Refining an antibody against a helix-turn-helix regulator

The target is a helix-turn-helix transcriptional regulator from Eubacteriales, possibly one domain of a larger protein. Its site spans helical surfaces and neighboring loops, mixing charged and hydrophobic side chains.

Target sequence: MDKMKVTAFVLQRISELRLQKGVSEKQMSREIGRSASYLSAMINNKSLPSLATLIEICDYLEVTLEEFFSADYENPVRVNRLVAQARRLTDEELDMLTHLAEHMNRLKEE

Starting antibody Fv: VH: EVQLLESGGGLVQPGGSLRLTCATSGFTISKYAMSWVRQAPGKGLEWVSSYSRLKGRTYYADSVKGRFTISRDNSKSTLSLHMNSLRAEDSALYFCAKENWNTSPFYNSVSWGQGTLVTVSS VL: DIQMTQSPSTLSASVGDRVTITCRASQSIEEILAWYQQKPGKAPKLLIYTASNLASGVPSRFSGSGSGTEFTLTISSLQPDDFATYYCQHRNNHKLTFGQGTKVEIK

The two are predicted to dock like this:
């Protein structure tokens, strides 16, 4: 298991669920019983919270641990935006967009 | 299919009481935040009260604190709003609302019932 | 607390017009904003979720855009069925937060 990938996933999920709840990092930090800078420091330092702390965070965010780890998308908001724009495109334009995405993926592998 | 059906509205005198009920089906009521939202005739939508998912914490608009009580009955799949000390400004169409939620963190919308009318007049 | 401000409050338009409605948040809400259509005596109907995603069964003439503090709902060619009141909505912690509404009327 890649610790960097797990840490990135956990921190991204915390941020996404916080935004869904509509609270700031400072407000959430204080409401889970930490300093106002707790979440921003954890994110900037790429720190993985303890299981005990993650349980407290999930309780605050009103999700179970199962729900926390069940996200299907790495970047669902940006993917949804792309799909919304694609609905207005012709078949030829969609083929061009698909080709570009395939090319960009090939560059990542090289 | 998600269904929300409000009942219990009617005509009441100032200072009176009413109990609104929202019957729900097609989902597990405790898994979703539930809210009451009202709309006075010719006016916009105003949040009244919420019942959080899972642990069931309650929240109220300042205009109704101390007078209204939200409750949930998981076994009957109902949400209720007990309204006391009613005022003319409480006259509105009252909607039951279910927050739509899934494992996607950005899915933030509301499913609505049809509403039940409360009229407070002398 | 986050405030949602819509403009205009009332808009007069003719069938076929392009209509644009704006919603401004008092602080950034990223893309976590929904648009609803409401006709008199009816429940609001979801049009757009997450700022730009068209809800199921909603005609493609409706579109949403924006992020942060500024959001728009656009009707590319107004139809008779589109004369209604439109609301933007965001969840602020435990409460639903609504714009004051925009009524689209026949010119």
């Amino acid at each position: 298991m890649d610790k960097m990938k797990v840490t990135a996933f956990v921190l991204q999920r915390i941020s996404e669920l916080r935004l869904q709840k509509g609270v700031s990092e400072k407000q959430m930090s204080r409401e889970i019983g930490r300093s106002a800078s707790y979440l921003s420091a954890m994110i900037n330092n790429k720190s993985l919270p303890s299981l005990a702390t993650l349980i407290e965070i999930c309780d605050y965010l009103e999700v179970t641990l199962e729900e926390f780890f069940s996200a299907d998308y790495e970047n669902p908001v940006r993917v949804n935006r792309l799909v919304a724009q694609a609905r207005r495109l012709t078949d030829e334009e969609l083929d061009m967009l698909t080709h570009l995405a395939e090319h960009m993926n090939r560059l990542k592998e090289e | 299919e998600v269904q929300l059906l409000e009942s219990g509205g009617g005509l009441v005198q100032p200072g009176g009481s009413l109990r609104l009920t929202c019957a729900t089906s097609g989902f597990t009521i405790s898994k979703y935040a539930m809210s009451w939202v009202r709309q006075a005739p010719g006016k916009g939508l105003e949040w009244v009260s919420s019942y959080s998912r899972l642990k069931g914490r309650t929240y109220y608009a300042d205009s109704v604190k101390g007078r209204f009580t939200i409750s949930r009955d998981n076994s009957k799949s109902t949400l209720s709003l007990h309204m006391n000390s009613l005022r003319a400004e409480d006259s509105a169409l009252y909607f039951c609302a279910k927050e739509n939620w899934n494992t996607s963190p950005f899915y933030n919308s509301v499913s609505w019932g049809q509403g039940t009318l409360v009229t407070v007049s002398s | 607390d986050i405030q949602m401000t819509q403009s205009p409050s009332t808009l007069s338009a003719s069938v076929g017009d392009r209509v644009t409605i704006t919603c401004r948040a008092s602080q950034s809400i990223e893309e976590i904003l929904a648009w609803y259509q409401q006709k008199p005596g009816k429940a609001p109907k979801l049009l757009i979720y997450t700022a730009s995603n068209l809800a199921s069964g909603v005609p493609s003439r409706f579109s949403g855009s924006g992020s942060g503090t500024e959001f728009t709902l656009t009707i590319s060619s107004l139809q008779p069925d589109d004369f209604a009141t439109y609301y933007c909505q965001h969840r602020n912690n435990h409460k639903l937060t609504f714009g004051q509404g925009t009524k689209v009327e026949i010119k």

Numbering is sequential along each chain. Every structure and binding effect here is computed rather than measured.

At the start, heavy-chain loop CDR-H2 meets target Asp59, Glu62, Val63 and Glu67, while CDR-H3 reaches across target Glu16 and Gln20. The light chain mainly covers target Leu19, Lys21 and Val23. Each candidate is made from, and compared with, the best design so far.

1. With heavy-chain Asn102→Gly and Tyr107→Glu, predicted binding is stronger. Asn102 had no steady contact, whereas glycine grazes target Arg13, Leu17, Gln20, Val63 and Glu67. Position 107 loses its backbone hydrogen bond to target Gln20, but the antibody shifts, and the backbones of heavy-chain Leu54 and Lys55 now bond to target Glu62. Glycine may let the loop settle closer, though neither replacement is tested alone. Both are carried forward.

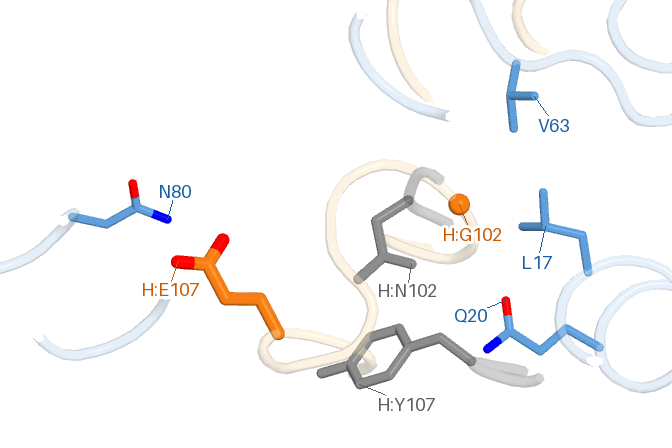
Heavy-chain Asn102→Gly and Tyr107→Glu by target Leu17, Gln20 and Val63, with the old binder laid onto the new pose, old side chains gray, new ones orange and target residues blue. Only one of the repeated predictions is pictured each time, with dashes for its possible hydrogen bonds; only those that persist from model to model count as bonds in the text.

2. Heavy-chain Leu54→Val with light-chain Glu30→Asp is expected to reduce affinity sharply, and the complex cannot be modelled reliably. Leu54 rested against target Glu62 and Val63, and Glu30 formed a salt bridge with target Arg18. Both new side chains are one carbon shorter and may fit these partners less well. The pair is discarded.

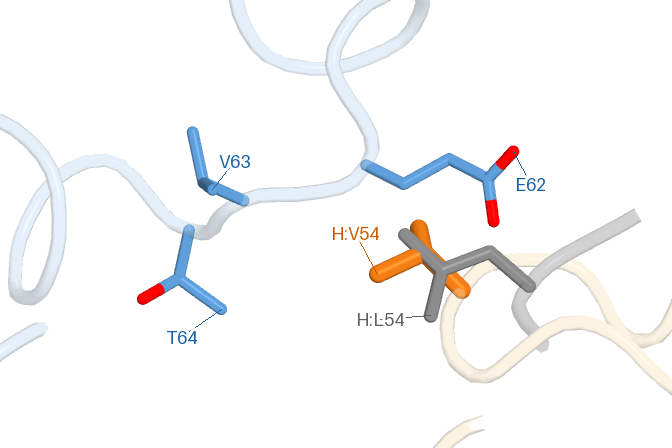
Heavy-chain Leu54→Val near target Glu62, Val63 and Thr64.

3. Heavy-chain Ser52→Pro and Arg53→His give a candidate expected to be a much weaker binder, with no dependable placement. Ser52 hydrogen-bonded to target Glu62, while Arg53 bonded to that residue's backbone and paired with target Glu67. Proline has no hydroxyl, and histidine is shorter than arginine and mostly uncharged, so these links probably suffer. Neither replacement is kept.

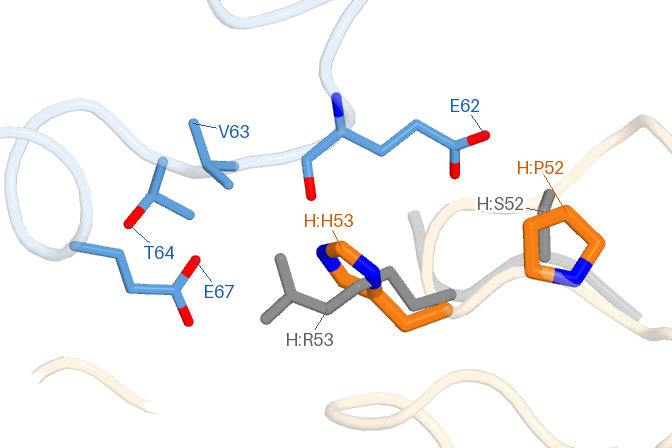
Heavy-chain Ser52→Pro and Arg53→His laid onto the earlier pose, near target Glu62 and Glu67.

4. Heavy-chain Arg57→Lys with light-chain Ile32→His is predicted to boost binding. Position 57 has no steady contact in either form. Ile32 lay against target Leu19 and Gly22; histidine keeps those contacts and adds hydrogen bonds to the backbones of target Leu19 and Gln20. As the pose shifts, light-chain Arg91 and Asn92 also bond to target backbone, although the new bonds to Glu62 from candidate 1 disappear. A polar ring plausibly suits this exposed backbone better than a hydrocarbon does. Both replacements stay.

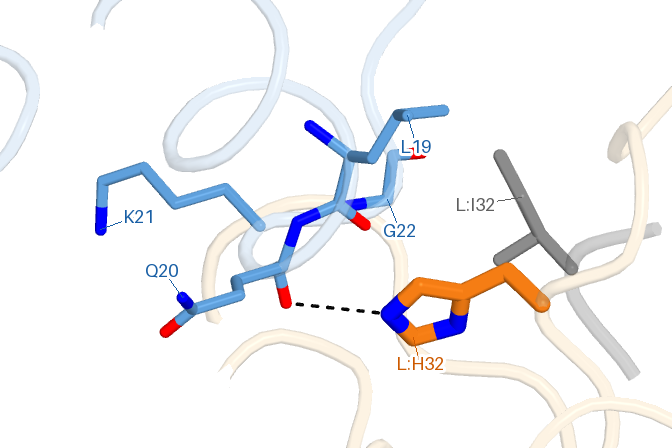
Light-chain Ile32→His beside target Leu19, Gln20 and Gly22, with the old binder laid onto the new pose.

5. The next candidate combines heavy-chain Arg53→Phe, Leu54→Ile and Phe106→Val with light-chain Leu54→Phe, and predicted binding is far weaker. Its position on the target is uncertain. Phenylalanine cannot reproduce Arg53's salt bridge to target Glu67, and the other heavy-chain replacements reshape side chains that touched target Val63 and Leu19, respectively. Light-chain Leu54 had no steady contact. The cause cannot be narrowed further, and all four are dropped.

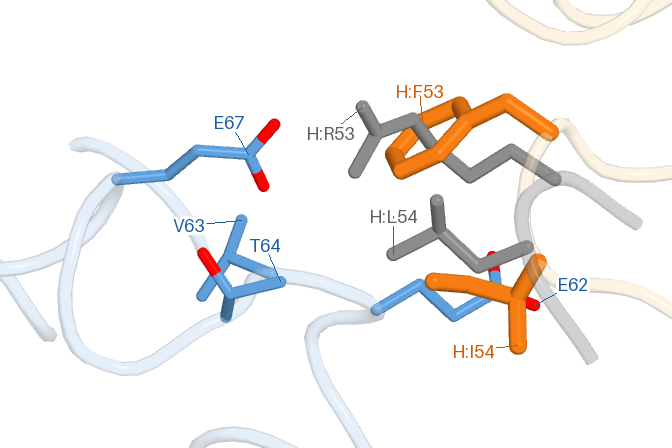
Heavy-chain Arg53→Phe and Leu54→Ile laid onto the earlier pose, near target Glu62, Val63 and Glu67.

6. With heavy-chain Lys55→Gly and light-chain Arg91→Ser, the modelled interface improves. Lys55's salt bridge to target Asp59 goes, as does Arg91's bond to the target Gln20 backbone; serine only brushes target Lys21 and Gly22. In return, heavy-chain Arg53 gains a backbone bond to target Glu62, heavy-chain Phe106 meets target Gln20, and light-chain His94 settles against target Glu62. Removing two long, positive side chains may let their neighbors fit better. This becomes the best design so far.

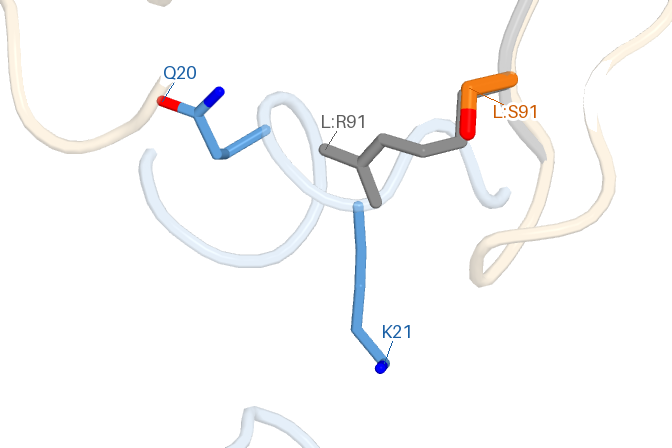
Light-chain Arg91→Ser beside target Gln20 and Lys21.

7. Heavy-chain Leu54→Tyr and light-chain Asn93→Val are predicted to diminish binding greatly, leaving no trustworthy model of the complex. Asn93 held target Lys21 through both a backbone-to-backbone bond and a side-chain hydrogen bond, and valine cannot supply the latter. Tyrosine may also fit poorly where leucine met target Glu62 and Val63. Both are set aside.

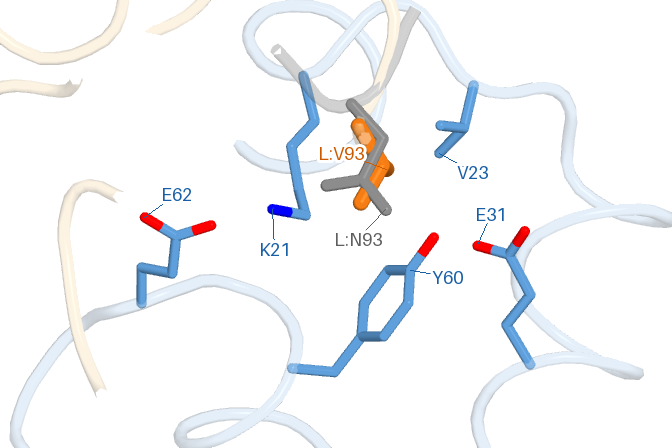
Light-chain Asn93→Val laid onto the earlier pose, near target Lys21, Val23 and Tyr60.

8. After heavy-chain Phe106→Tyr and light-chain Glu30→Arg, the antibody is expected to be a far weaker binder, and its placement is unresolved. Glu30 paired with target Arg18, so reversing its charge probably turns attraction into repulsion. Tyrosine adds a hydroxyl to the ring that lay against target Leu19 and Gln20. Neither is adopted.

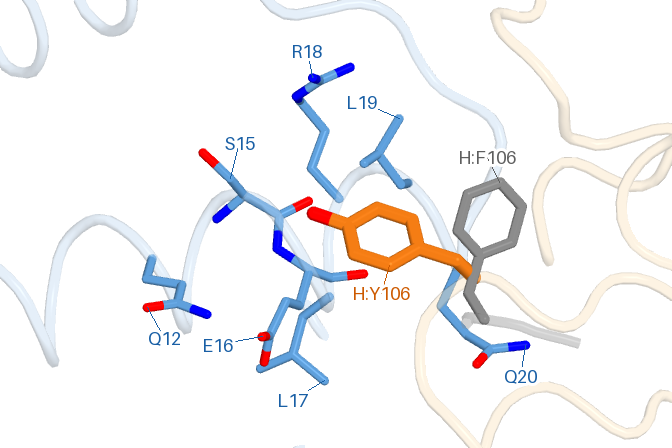
Heavy-chain Phe106→Tyr laid onto the earlier pose, near target Glu16, Leu19 and Gln20.

9. Heavy-chain Tyr59→Ile, Thr103→Leu and Ser109→Gly, together with light-chain Glu31→Lys, are expected to enhance affinity. Thr103 only skimmed target Gln20, while leucine nestles against target Glu16 and Leu17, and neighboring heavy-chain Ser104 gains a hydrogen bond to Glu16. The other three new residues make no steady contact, and Tyr59's faint touch on target Glu62 is lost. Better hydrophobic coverage of the helix is a plausible explanation, though it is not isolated. All four are carried forward.

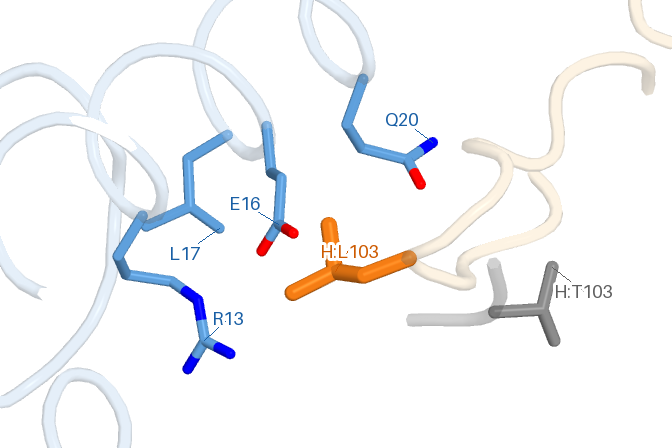
Heavy-chain Thr103→Leu by target Arg13, Glu16, Leu17 and Gln20.

10. With heavy-chain Arg53→Ile and Ser104→Ile, the modelled interface deteriorates severely. Ile53 still touches target Glu62 and bonds to it through its own backbone, but arginine's side-chain hydrogen bond and its salt bridge to target Glu67 vanish. Ile104 loses serine's bond to target Glu16. Nonpolar side chains appear to be poor partners for these glutamates, and the pair is rejected.

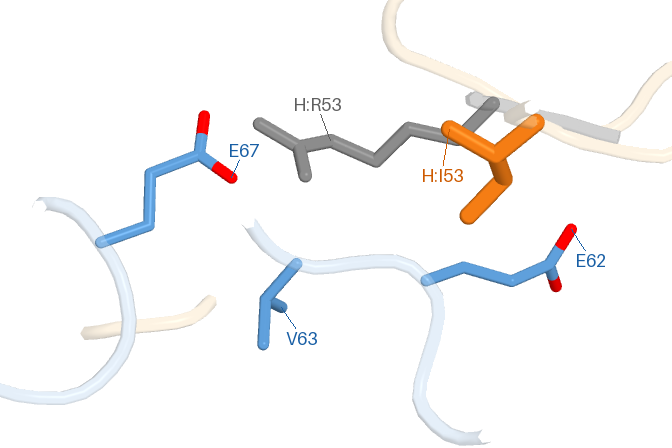
Heavy-chain Arg53→Ile near target Glu62, Val63 and Glu67.

11. Heavy-chain Phe106→His and Glu107→Asn, joined by light-chain Asn93→Met and His94→Tyr, make predicted binding much weaker, with no reliable bound arrangement. All four original residues contacted the target: Phe106 at Leu19 and Gln20, Glu107 by now through a backbone bond to Gln20, Asn93 at Lys21, and His94 through a hydrogen bond to Glu62. Disturbing so many contacts at once may be too costly, and none of the replacements is retained.

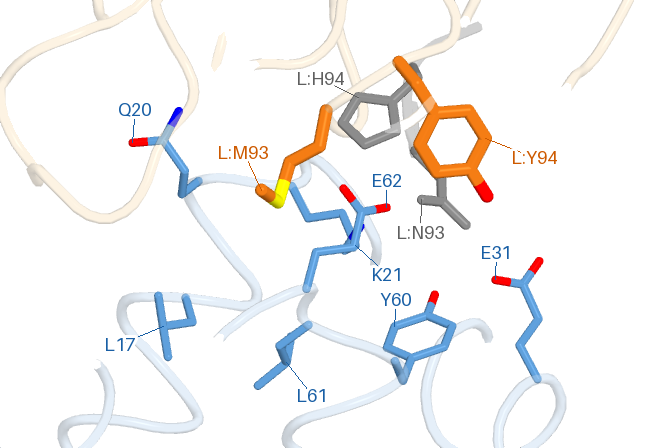
Light-chain Asn93→Met and His94→Tyr laid onto the earlier pose, near target Lys21, Tyr60 and Glu62.

12. Heavy-chain Phe106→Tyr, this time with light-chain Ser91→Arg, is predicted to diminish binding substantially. Arginine regains its bond to the target Gln20 backbone, but tyrosine loses target Leu19 and hardly reaches Gln20. The backbone bonds from heavy-chain Asn100 and Gly102 to target Gln20 also go, as does heavy-chain Leu103's contact with target Glu16. The added bulk may unseat CDR-H3. The best design so far stands.

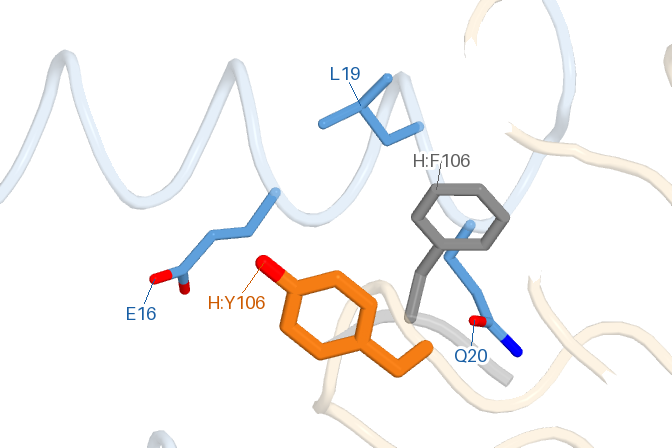
Heavy-chain Phe106→Tyr near target Glu16, Leu19 and Gln20.

13. Heavy-chain Trp101→Thr and Phe106→His are expected to reduce affinity markedly. Tryptophan covered target Leu17 and Gln20, while threonine reaches only Gln20, and His106 makes no steady contact. The backbone bonds from heavy-chain Asn100 and Gly102 to target Gln20 are again lost, suggesting that the large hydrophobic rings help position the loop. Both replacements are dropped.

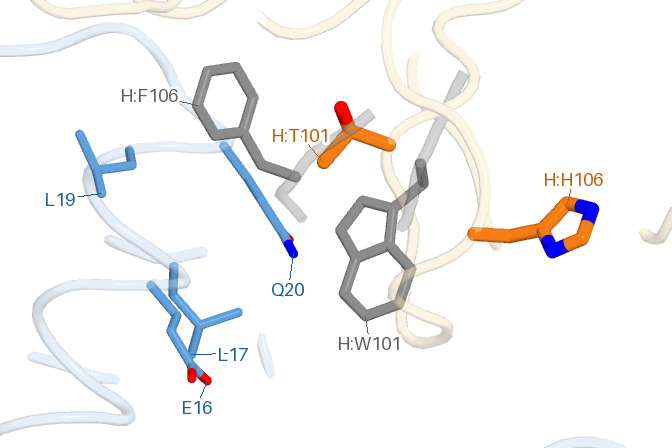
Heavy-chain Trp101→Thr and Phe106→His near target Leu17, Leu19 and Gln20.

14. For heavy-chain Trp101→Leu with light-chain Ser91→Leu, predicted binding is far weaker. Leu101 loses target Leu17 and scarcely meets Gln20, while Leu91 makes only glancing contacts with target Gln20, Lys21 and Gly22. The pose shifts, and heavy-chain Leu103 lifts away from target Glu16 and Leu17. Hydrophobicity alone may not substitute for tryptophan's broad ring, though Leu91 could share the blame. Neither is kept.

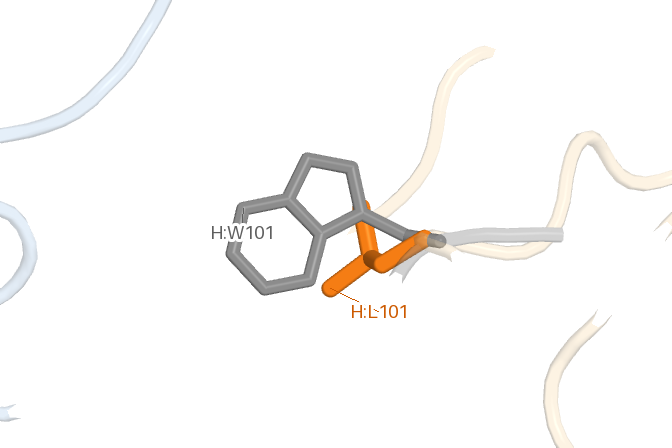
Heavy-chain Trp101→Leu with the old binder laid onto the new pose and no target residue close enough to draw.

15. Heavy-chain Leu54→Ile and light-chain His32→Leu cause the modelled interface to deteriorate sharply. Isoleucine preserves the contacts with target Glu62 and Val63. Leu32 still touches target Gly22 but cannot make histidine's bond to the target Gln20 backbone. Heavy-chain Asn100 and Ser104 also lose their bonds to target Gln20 and Glu16, respectively. The contacts point more toward position 32, without proving it responsible. The pair is discarded.

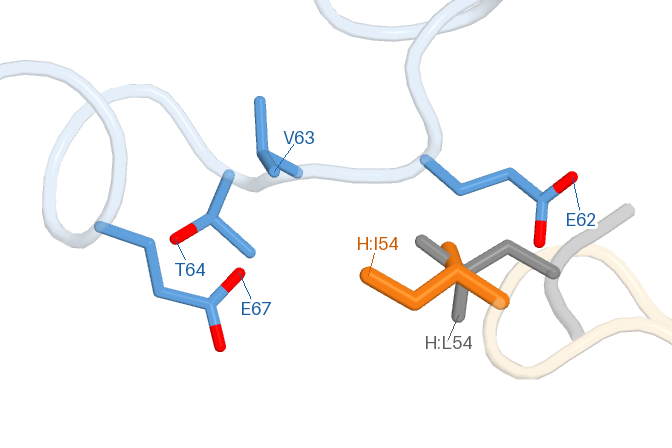
Heavy-chain Leu54→Ile near target Glu62, Val63 and Thr64.

The overall best is candidate 9, which accumulates the replacements from candidates 1, 4, 6 and 9. Its interface is modelled with confidence, and it is expected to be a much stronger binder than the starting antibody.

Final antibody Fv: VH: EVQLLESGGGLVQPGGSLRLTCATSGFTISKYAMSWVRQAPGKGLEWVSSYSRLGGKTIYADSVKGRFTISRDNSKSTLSLHMNSLRAEDSALYFCAKENWGLSPFENGVSWGQGTLVTVSS VL: DIQMTQSPSTLSASVGDRVTITCRASQSIEKHLAWYQQKPGKAPKLLIYTASNLASGVPSRFSGSGSGTEFTLTISSLQPDDFATYYCQHSNNHKLTFGQGTKVEIK

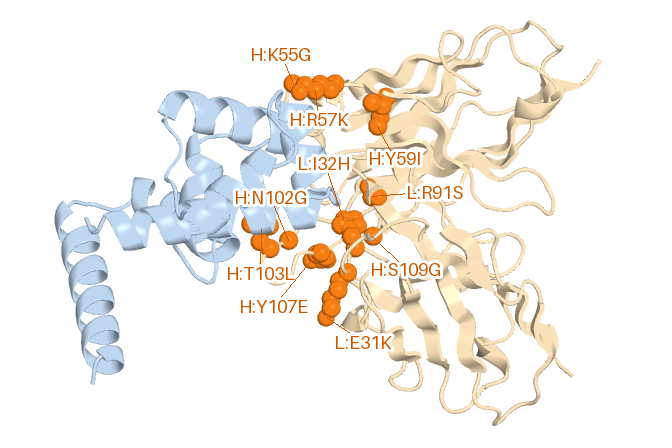
The whole final complex, with the target pale blue, the antibody pale orange and side chains that differ from the start as orange spheres.

The predictions favor an interface centered on target Gln20, held by backbone hydrogen bonds from heavy-chain Asn100, Gly102 and Glu107. Around it they favor hydrophobic heavy-chain side chains: Trp101 and Leu103 over target Leu17, and Phe106 over target Leu19. Small residues appear to suit heavy-chain 102 and light-chain 91.

Elsewhere, the models favor matched polar partners. Heavy-chain Arg53 serves target Glu62 and Glu67, with heavy-chain Leu54 alongside on target Val63, and heavy-chain Ser104 bonds to target Glu16. Light-chain Glu30 pairs with target Arg18, and light-chain His94 bonds to target Glu62. Light-chain His32, His90, Asn92 and Asn93 bond along the target backbone from Gln20 to Gly22.

The predictions argue against removing the charge at heavy-chain 53, reversing it at light-chain 30, replacing the rings at heavy-chain 101 and 106, enlarging light-chain 91, or trading hydrogen-bonding side chains for nonpolar ones. Because every candidate combines replacements, these preferences remain inferences about individual positions.